The target was acylphosphatase from Prosthecochloris.

Target sequence: MNRQLRLFVEGKVQGVGYRMFIYRQALLLDLEGYVRNLPDGRVEIFATGEDETLEKLVNMARKGPPAAKVSSLSRNEEHYTGRFGGFRVEA

Starting binder: KKIRRETVKIVLLEILEYLANYLKDRSEKLYKKVEKLLKKVKGADPKTDIKELLKEIVEIIEEIEKVDNSEELKEEIKEFYEFYDFVELREID

A model of the two together, with the target as the first chain:
């Protein structure tokens, strides 16, 4: 079953390779969406795909790359709207 | 699977900006090398070989590693090397 998630990640998550890490994981998991830095210091991850695969991405996002320190991750489920067209890093 | 050129460019800018800030008060020589490459990445056109720019960054990182052993720098560089390996096996759009 395909689902659509929007995650907000707090902590030491900008400037530490976090977007690169999420991008690699999302492509390896065949997920679609985007990851971007927010002006308030958070990272936003939008992801759509199979439910089990999305949960794997959430687990990796909570962990982050070695240089990151994730202090919290919030998640919101959204109505699945179909294929997104790949996975992107947004500036 | 192909990797978007714009994604690679964003990643290159992020690591170069990190390195510039790190080197600014540590090595004027290496700082100037990073700033030159940062301008080159910002000005890259669609025909620029973005994988070649990746290799140029690796070369600068190797120079930094010869003179700097900070644990913070090692953590940032490790994620970049993983991205570099990931990109080298794939086509860029």
């Amino acid at each position: 079953m395909n689902r659509q998630l929007r995650l907000f990640v707090e902590g030491k998550v900008q400037g530490v390779g976090y977007r690169m890490f999420i991008y690699r994981q999302a492509l390896l998991l065949d997920l679609e969406g985007y990851v971007r830095n927010l002006p308030d210091g958070r990272v936003e991850i939008f992801a759509t795909g199979e439910d089990e695969t999305l949960e794997k991405l959430v687990n990796m996002a909570r962990k982050g790359p070695p240089a990151a320190k994730v202090s919290s991750l919030s998640r919101n489920e959204e109505h699945y709207t179909g294929r997104f067209g790949g996975f992107r890093v947004e500036a | 699977k192909k990797i978007r050129r714009e994604t690679v460019k964003i990643v290159l800018l992020e690591i170069l900006e990190y390195l510039a800030n790190y080197l600014k008060d540590r090595s004027e020589k290496l700082y100037k090398k990073v700033e030159k490459l940062l301008k080159k990445v910002k000005g890259a056109d669609p025909k620029t070989d973005i994988k070649e720019l990746l290799k140029e960054i690796v070369e600068i990182i190797e120079e930094i590693e010869k003179v700097d052993n900070s644990e913070e720098l090692k953590e940032e560089i490790k994620e970049f090397y993983e991205f570099y390996d990931f990109v080298e096996l794939r086509e860029i759009d």

Every structure described here, and every gain, loss or tie in binding, was computed rather than measured.

Introduced into the starting binder, E82K was predicted to be a large improvement for binding. In helix 4, E82 had formed a salt bridge with the target's R24, whereas lysine packed against that arginine despite their like charges. Elsewhere, the binder's E14 and Y18 gained contacts, while its E75 and E76 gave up earlier ones. The local chemistry did not explain the gain, which may have come from this wider resettling. The candidate became the incumbent.

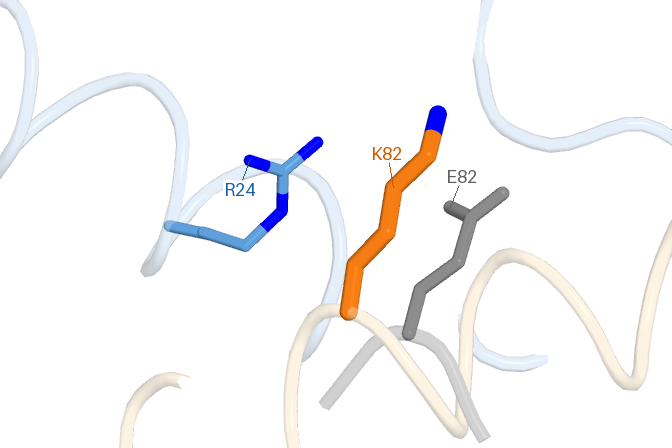
E82K beside the target's R24, with the old side chain in gray, the new one in orange and target residues in blue. Here and below, any dashes link polar atoms that lie close in one sampled model; the discussion ignores those that don't recur across predictions.

The predicted effect of R4Y+E14Y+E76F+F86M, judged against the incumbent, was a large reduction in binding. No reliable bound arrangement emerged. The binder's E14 had paired with the target's R19, and its E76 had hydrogen-bonded to the backbone of the target's A67. Replacing both acids with aromatic rings may have been costly, but no single edit could be blamed.

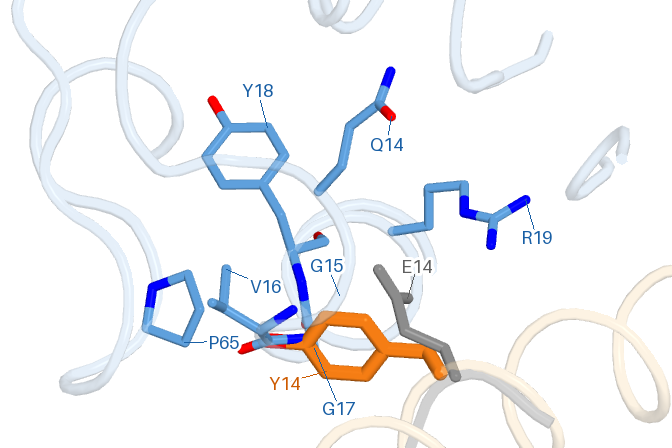
E14Y, laid onto the incumbent's pose, near the target's Q14 to R19 and P65.

I3V+R4Y+E75H+E79M left the binder much weaker in the prediction, again without a dependable pose. In helix 4, E75 had rested on the target's P66, and E79 on F21 and P66. Like the preceding candidate, this one removed the binder's R4 from beside the target's R88, but the accompanying edits obscured whether relieving that like-charge pairing helped or hurt.

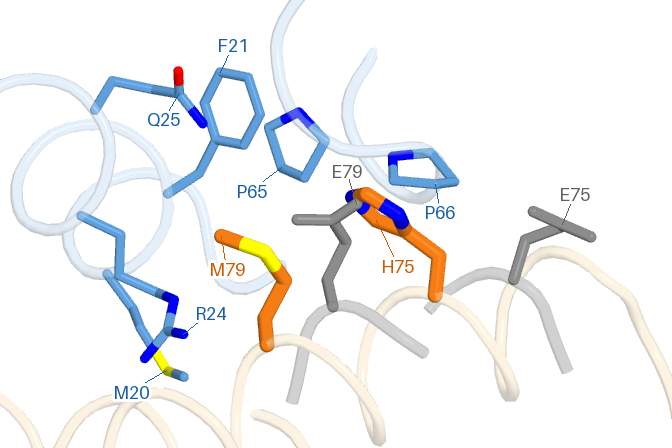
E79M and E75H near the target's M20, F21, R24, P65 and P66.

Here Y18R sharply lowered predicted binding, and the complex could not be modelled with confidence. The binder's Y18, in helix 1, had packed against the target's A67. A flexible, charged arginine was probably a poor substitute for a tyrosine ring against that small nonpolar residue.

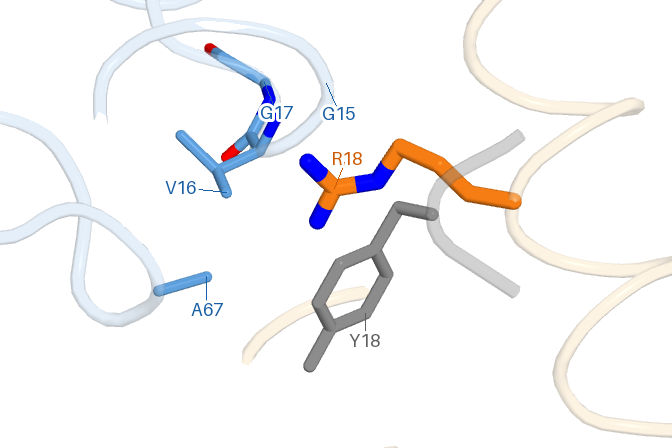
Y18R near the target's G15, V16, G17 and A67.

For the K82Y variant, binding was expected to be weaker than the incumbent's. Tyrosine still packed on the target's R24 and removed the like-charge pairing, but the binder's E76 lost its packing against the target's A67. Charge alone was evidently a poor guide to position 82, where lysine had now outperformed both an acid and an aromatic residue.

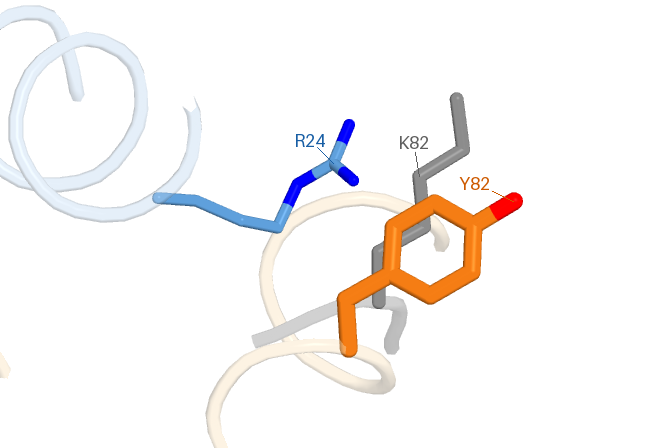
K82Y beside the target's R24.

Introduced into the incumbent, F83M was a predicted setback for binding. In helix 4, F83 had lain against the target's M20 and Y23. Methionine kept both contacts and also reached R24, while the binder's T7 slipped off the target's V89. Touching more residues did not help, perhaps because a rigid, flat ring fitted this hydrophobic patch better than a flexible chain.

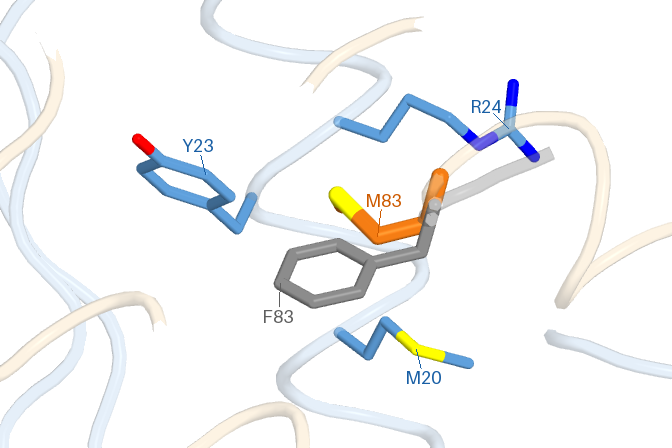
F83M against the target's M20, Y23 and R24.

The computed effect of V11Y on binding was a reduction relative to the incumbent. Both valine and tyrosine packed on the target's M20 from helix 1, but the surroundings shifted. Although some contacts formed, the binder's I10, Y18 and E79 lost their packing on the target's E90, A67 and F21, respectively. The large ring may have been hard to accommodate without disturbing both helices.

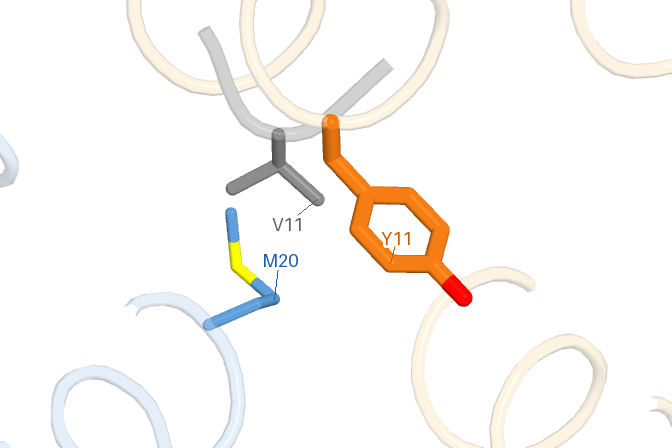
V11Y beside the target's M20.

E76A left the binder weaker by prediction. The glutamate in helix 4 had packed on the target's A67 and hydrogen-bonded to its backbone, whereas alanine made no lasting contact. The binder's Y18 also came away from A67. Alanine was probably too short to help hold this target loop.

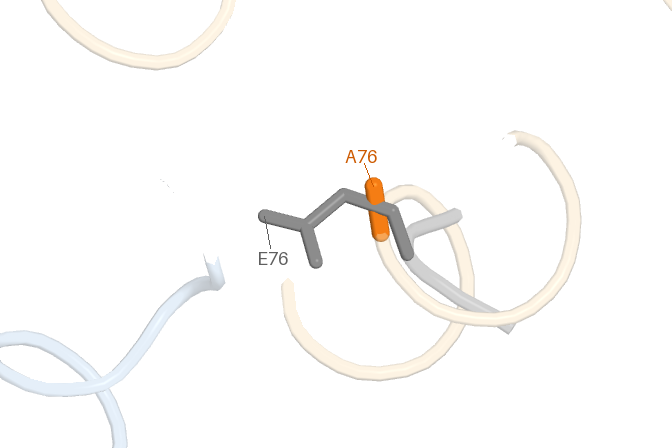
E76A, with the old binder laid onto the new pose and no target residue close enough to be drawn.

Here T7D greatly raised predicted binding. In helix 1, threonine had packed on the target's Y23 and V89. Aspartate kept both contacts, added packing on R88 and formed a hydrogen bond to the backbone of V89. A short carboxylate is well suited to accepting a hydrogen bond from an exposed strand backbone, which plausibly accounted for the gain. The binder's E14 also moved its backbone hydrogen bond from the target's G15 to M20. This candidate became the incumbent, carrying E82K with it.

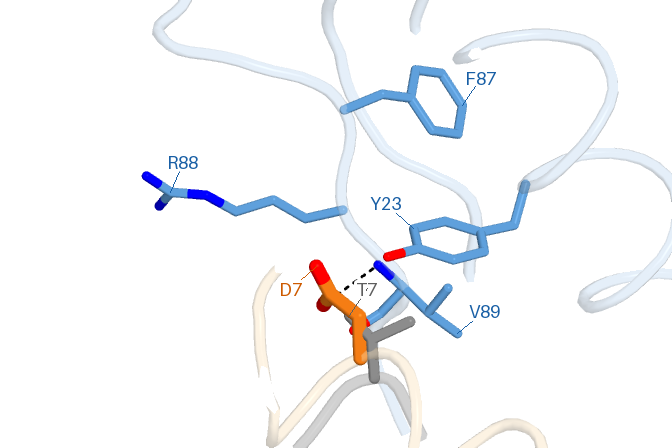
T7D among the target's Y23, F87, R88 and V89.

For the Y18F+E75A+E76I+K82N variant, binding was expected to fall below the incumbent's. The binder's F18 left the target's A67 and only grazed G15. Its I76 packed on the target's V16 and A67, but an aliphatic side chain could not keep glutamate's hydrogen bond. A new salt bridge between the binder's E79 and the target's R24 apparently did not compensate, though the loss could not be assigned to one edit.

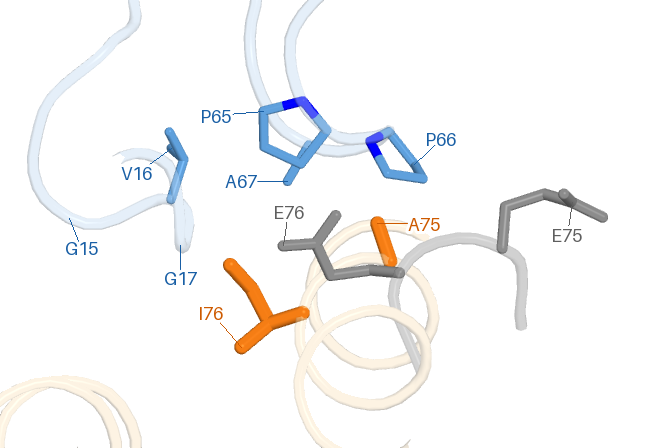
E76I and E75A near the target's G15 to G17 and P65 to A67.

Introduced together, Y18S+E75D+E79R+F83L amounted to a severe predicted setback, with no convincing placement on the target. The edits removed the binder's rings from the target's A67 and from its M20 and Y23, and reversed the charge beside its F21. Both aromatic positions had already proved sensitive on their own, so the part played by the charge reversal remained uncertain.

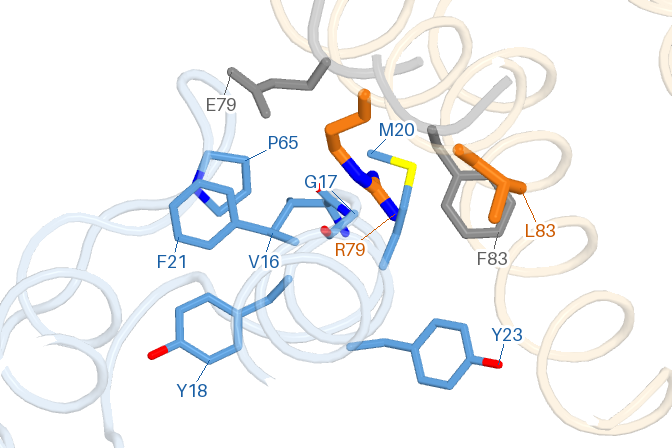
E79R and F83L, laid onto the incumbent's pose, near the target's V16, G17, M20, F21, Y23 and P65.

The effect of K1N+E76T+E79D+F80L on predicted binding was about neutral, and the incumbent stayed. The binder's first residue lost its salt bridge with the target's D30, and T76 only brushed the target's P66 and A67. The shorter D79 moved from the target's F21 and P66 to M20, on which L80 packed as F80 had. Neither that salt bridge nor the hydrogen bond from position 76 seemed indispensable, although gains and losses may have cancelled.

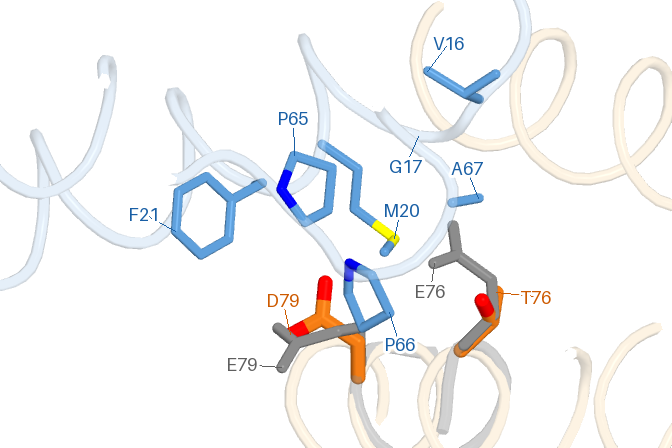
E79D and E76T near the target's V16, M20, F21, P66 and A67.

I10L+E14D+E75K+F86L left a binder predicted to be about as good as the incumbent, which was retained. In helix 1, L10 kept the target's V89 and A91 but released E90, and D14 preserved only the salt bridge with R19. In helix 4, K75 still lay on the target's P66, and L86 covered R24, L27 and L28 as phenylalanine had. Keeping the ion pair and the main nonpolar contacts appeared sufficient in this combination.

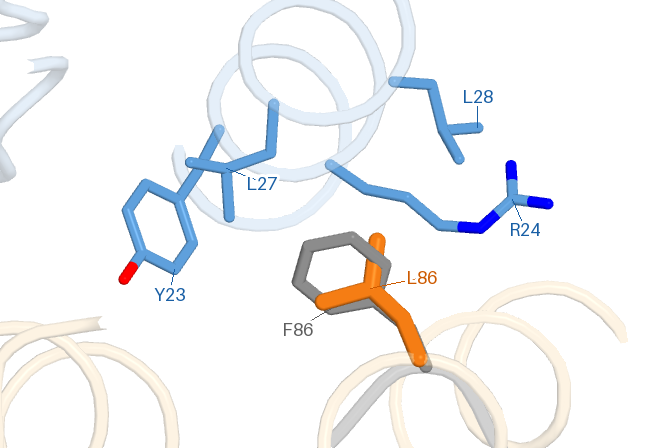
F86L against the target's Y23, R24, L27 and L28.

Here D7W drastically lowered predicted binding and left no trustworthy pose. Aspartate had fitted among the target's Y23, R88 and V89 while bonding to the V89 backbone. Tryptophan lacked that hydrogen-bond acceptor and was probably too bulky for a site that had accommodated threonine and aspartate.

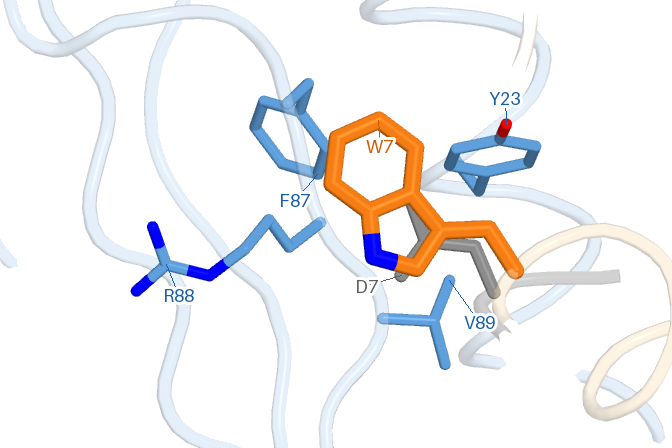
D7W among the target's Y23, F87, R88 and V89.

For the Y18F variant, weaker binding than the incumbent's was expected. Phenylalanine packed on the target's A67 just as tyrosine had, so the contacts did not explain the decline. Since the two side chains differ only by a hydroxyl, the result suggested a preference for tyrosine itself.

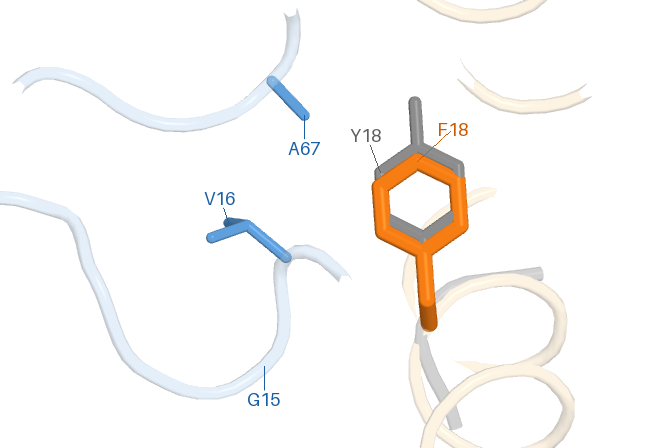
Y18F near the target's G15, V16 and A67.

Introduced into the incumbent, I3L+I10L+V11L+E14D was a predicted improvement for binding. In the binder's N-terminal loop, L3 settled on the target's Y23, which isoleucine had only skimmed. Where V11 had touched just the target's M20, L11 reached R19, M20, Y23 and V89. The binder's L10 and D14 behaved as in the earlier neutral candidate that contained them. This pointed toward better packing at positions 3 and 11, although no variant isolated either edit. All four were carried forward.

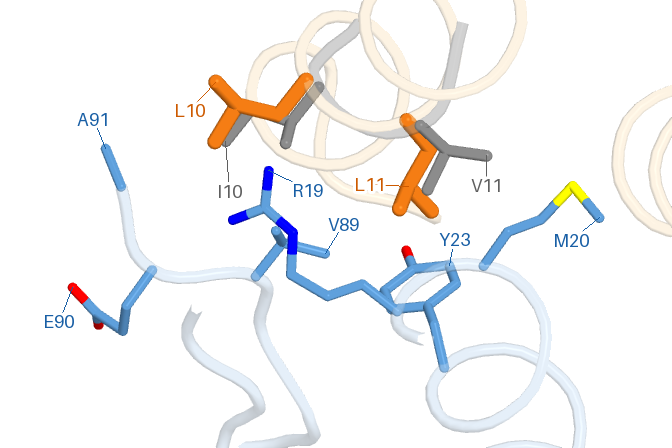
I10L and V11L against the target's R19, M20, Y23, V89, E90 and A91.

That candidate was the best overall. It combined I3L, T7D, I10L, V11L, E14D and E82K, had a confidently modelled interface, and was predicted to bind far better than the starting design.

Final binder: KKLRREDVKLLLLDILEYLANYLKDRSEKLYKKVEKLLKKVKGADPKTDIKELLKEIVEIIEEIEKVDNSEELKEEIKEFYKFYDFVELREID

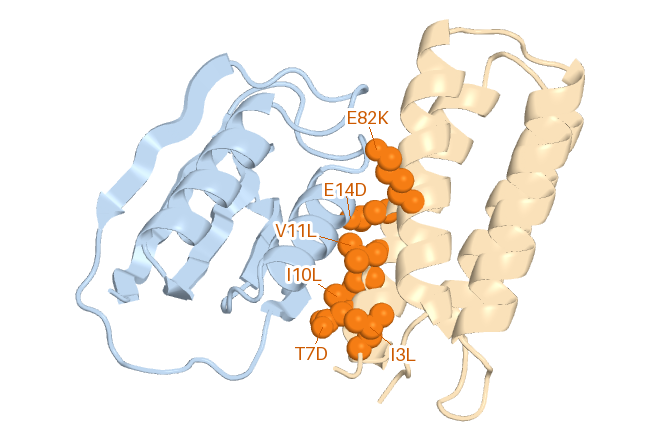
The whole final complex, with the target in pale blue, the binder in pale orange and side chains that differ from the start as orange spheres.

Against this target, the predictions favored nonpolar packing around its M20 and Y23, flanked by well-placed polar contacts. The clearest single-edit preferences in the binder were aspartate at 7, bonded to the target's V89 backbone, and lysine at 82, beside its R24. Phenylalanine at 83 suited the central patch, and tyrosine at 18 and glutamate at 76 suited the target's A67 loop. Evidence from combined edits supported leucines at binder positions 3, 10 and 11, an acid at 14 facing the target's R19, and either phenylalanine or leucine at 86 over its L27 and L28.

The predictions disfavored large rings at binder positions 7, 11 and 82, each tested replacement of the binder's Y18 or F83, and trimming position 76 to alanine. Overall, they favored side chains that fitted their sites, and an extra salt bridge or contact was no guarantee of a better design.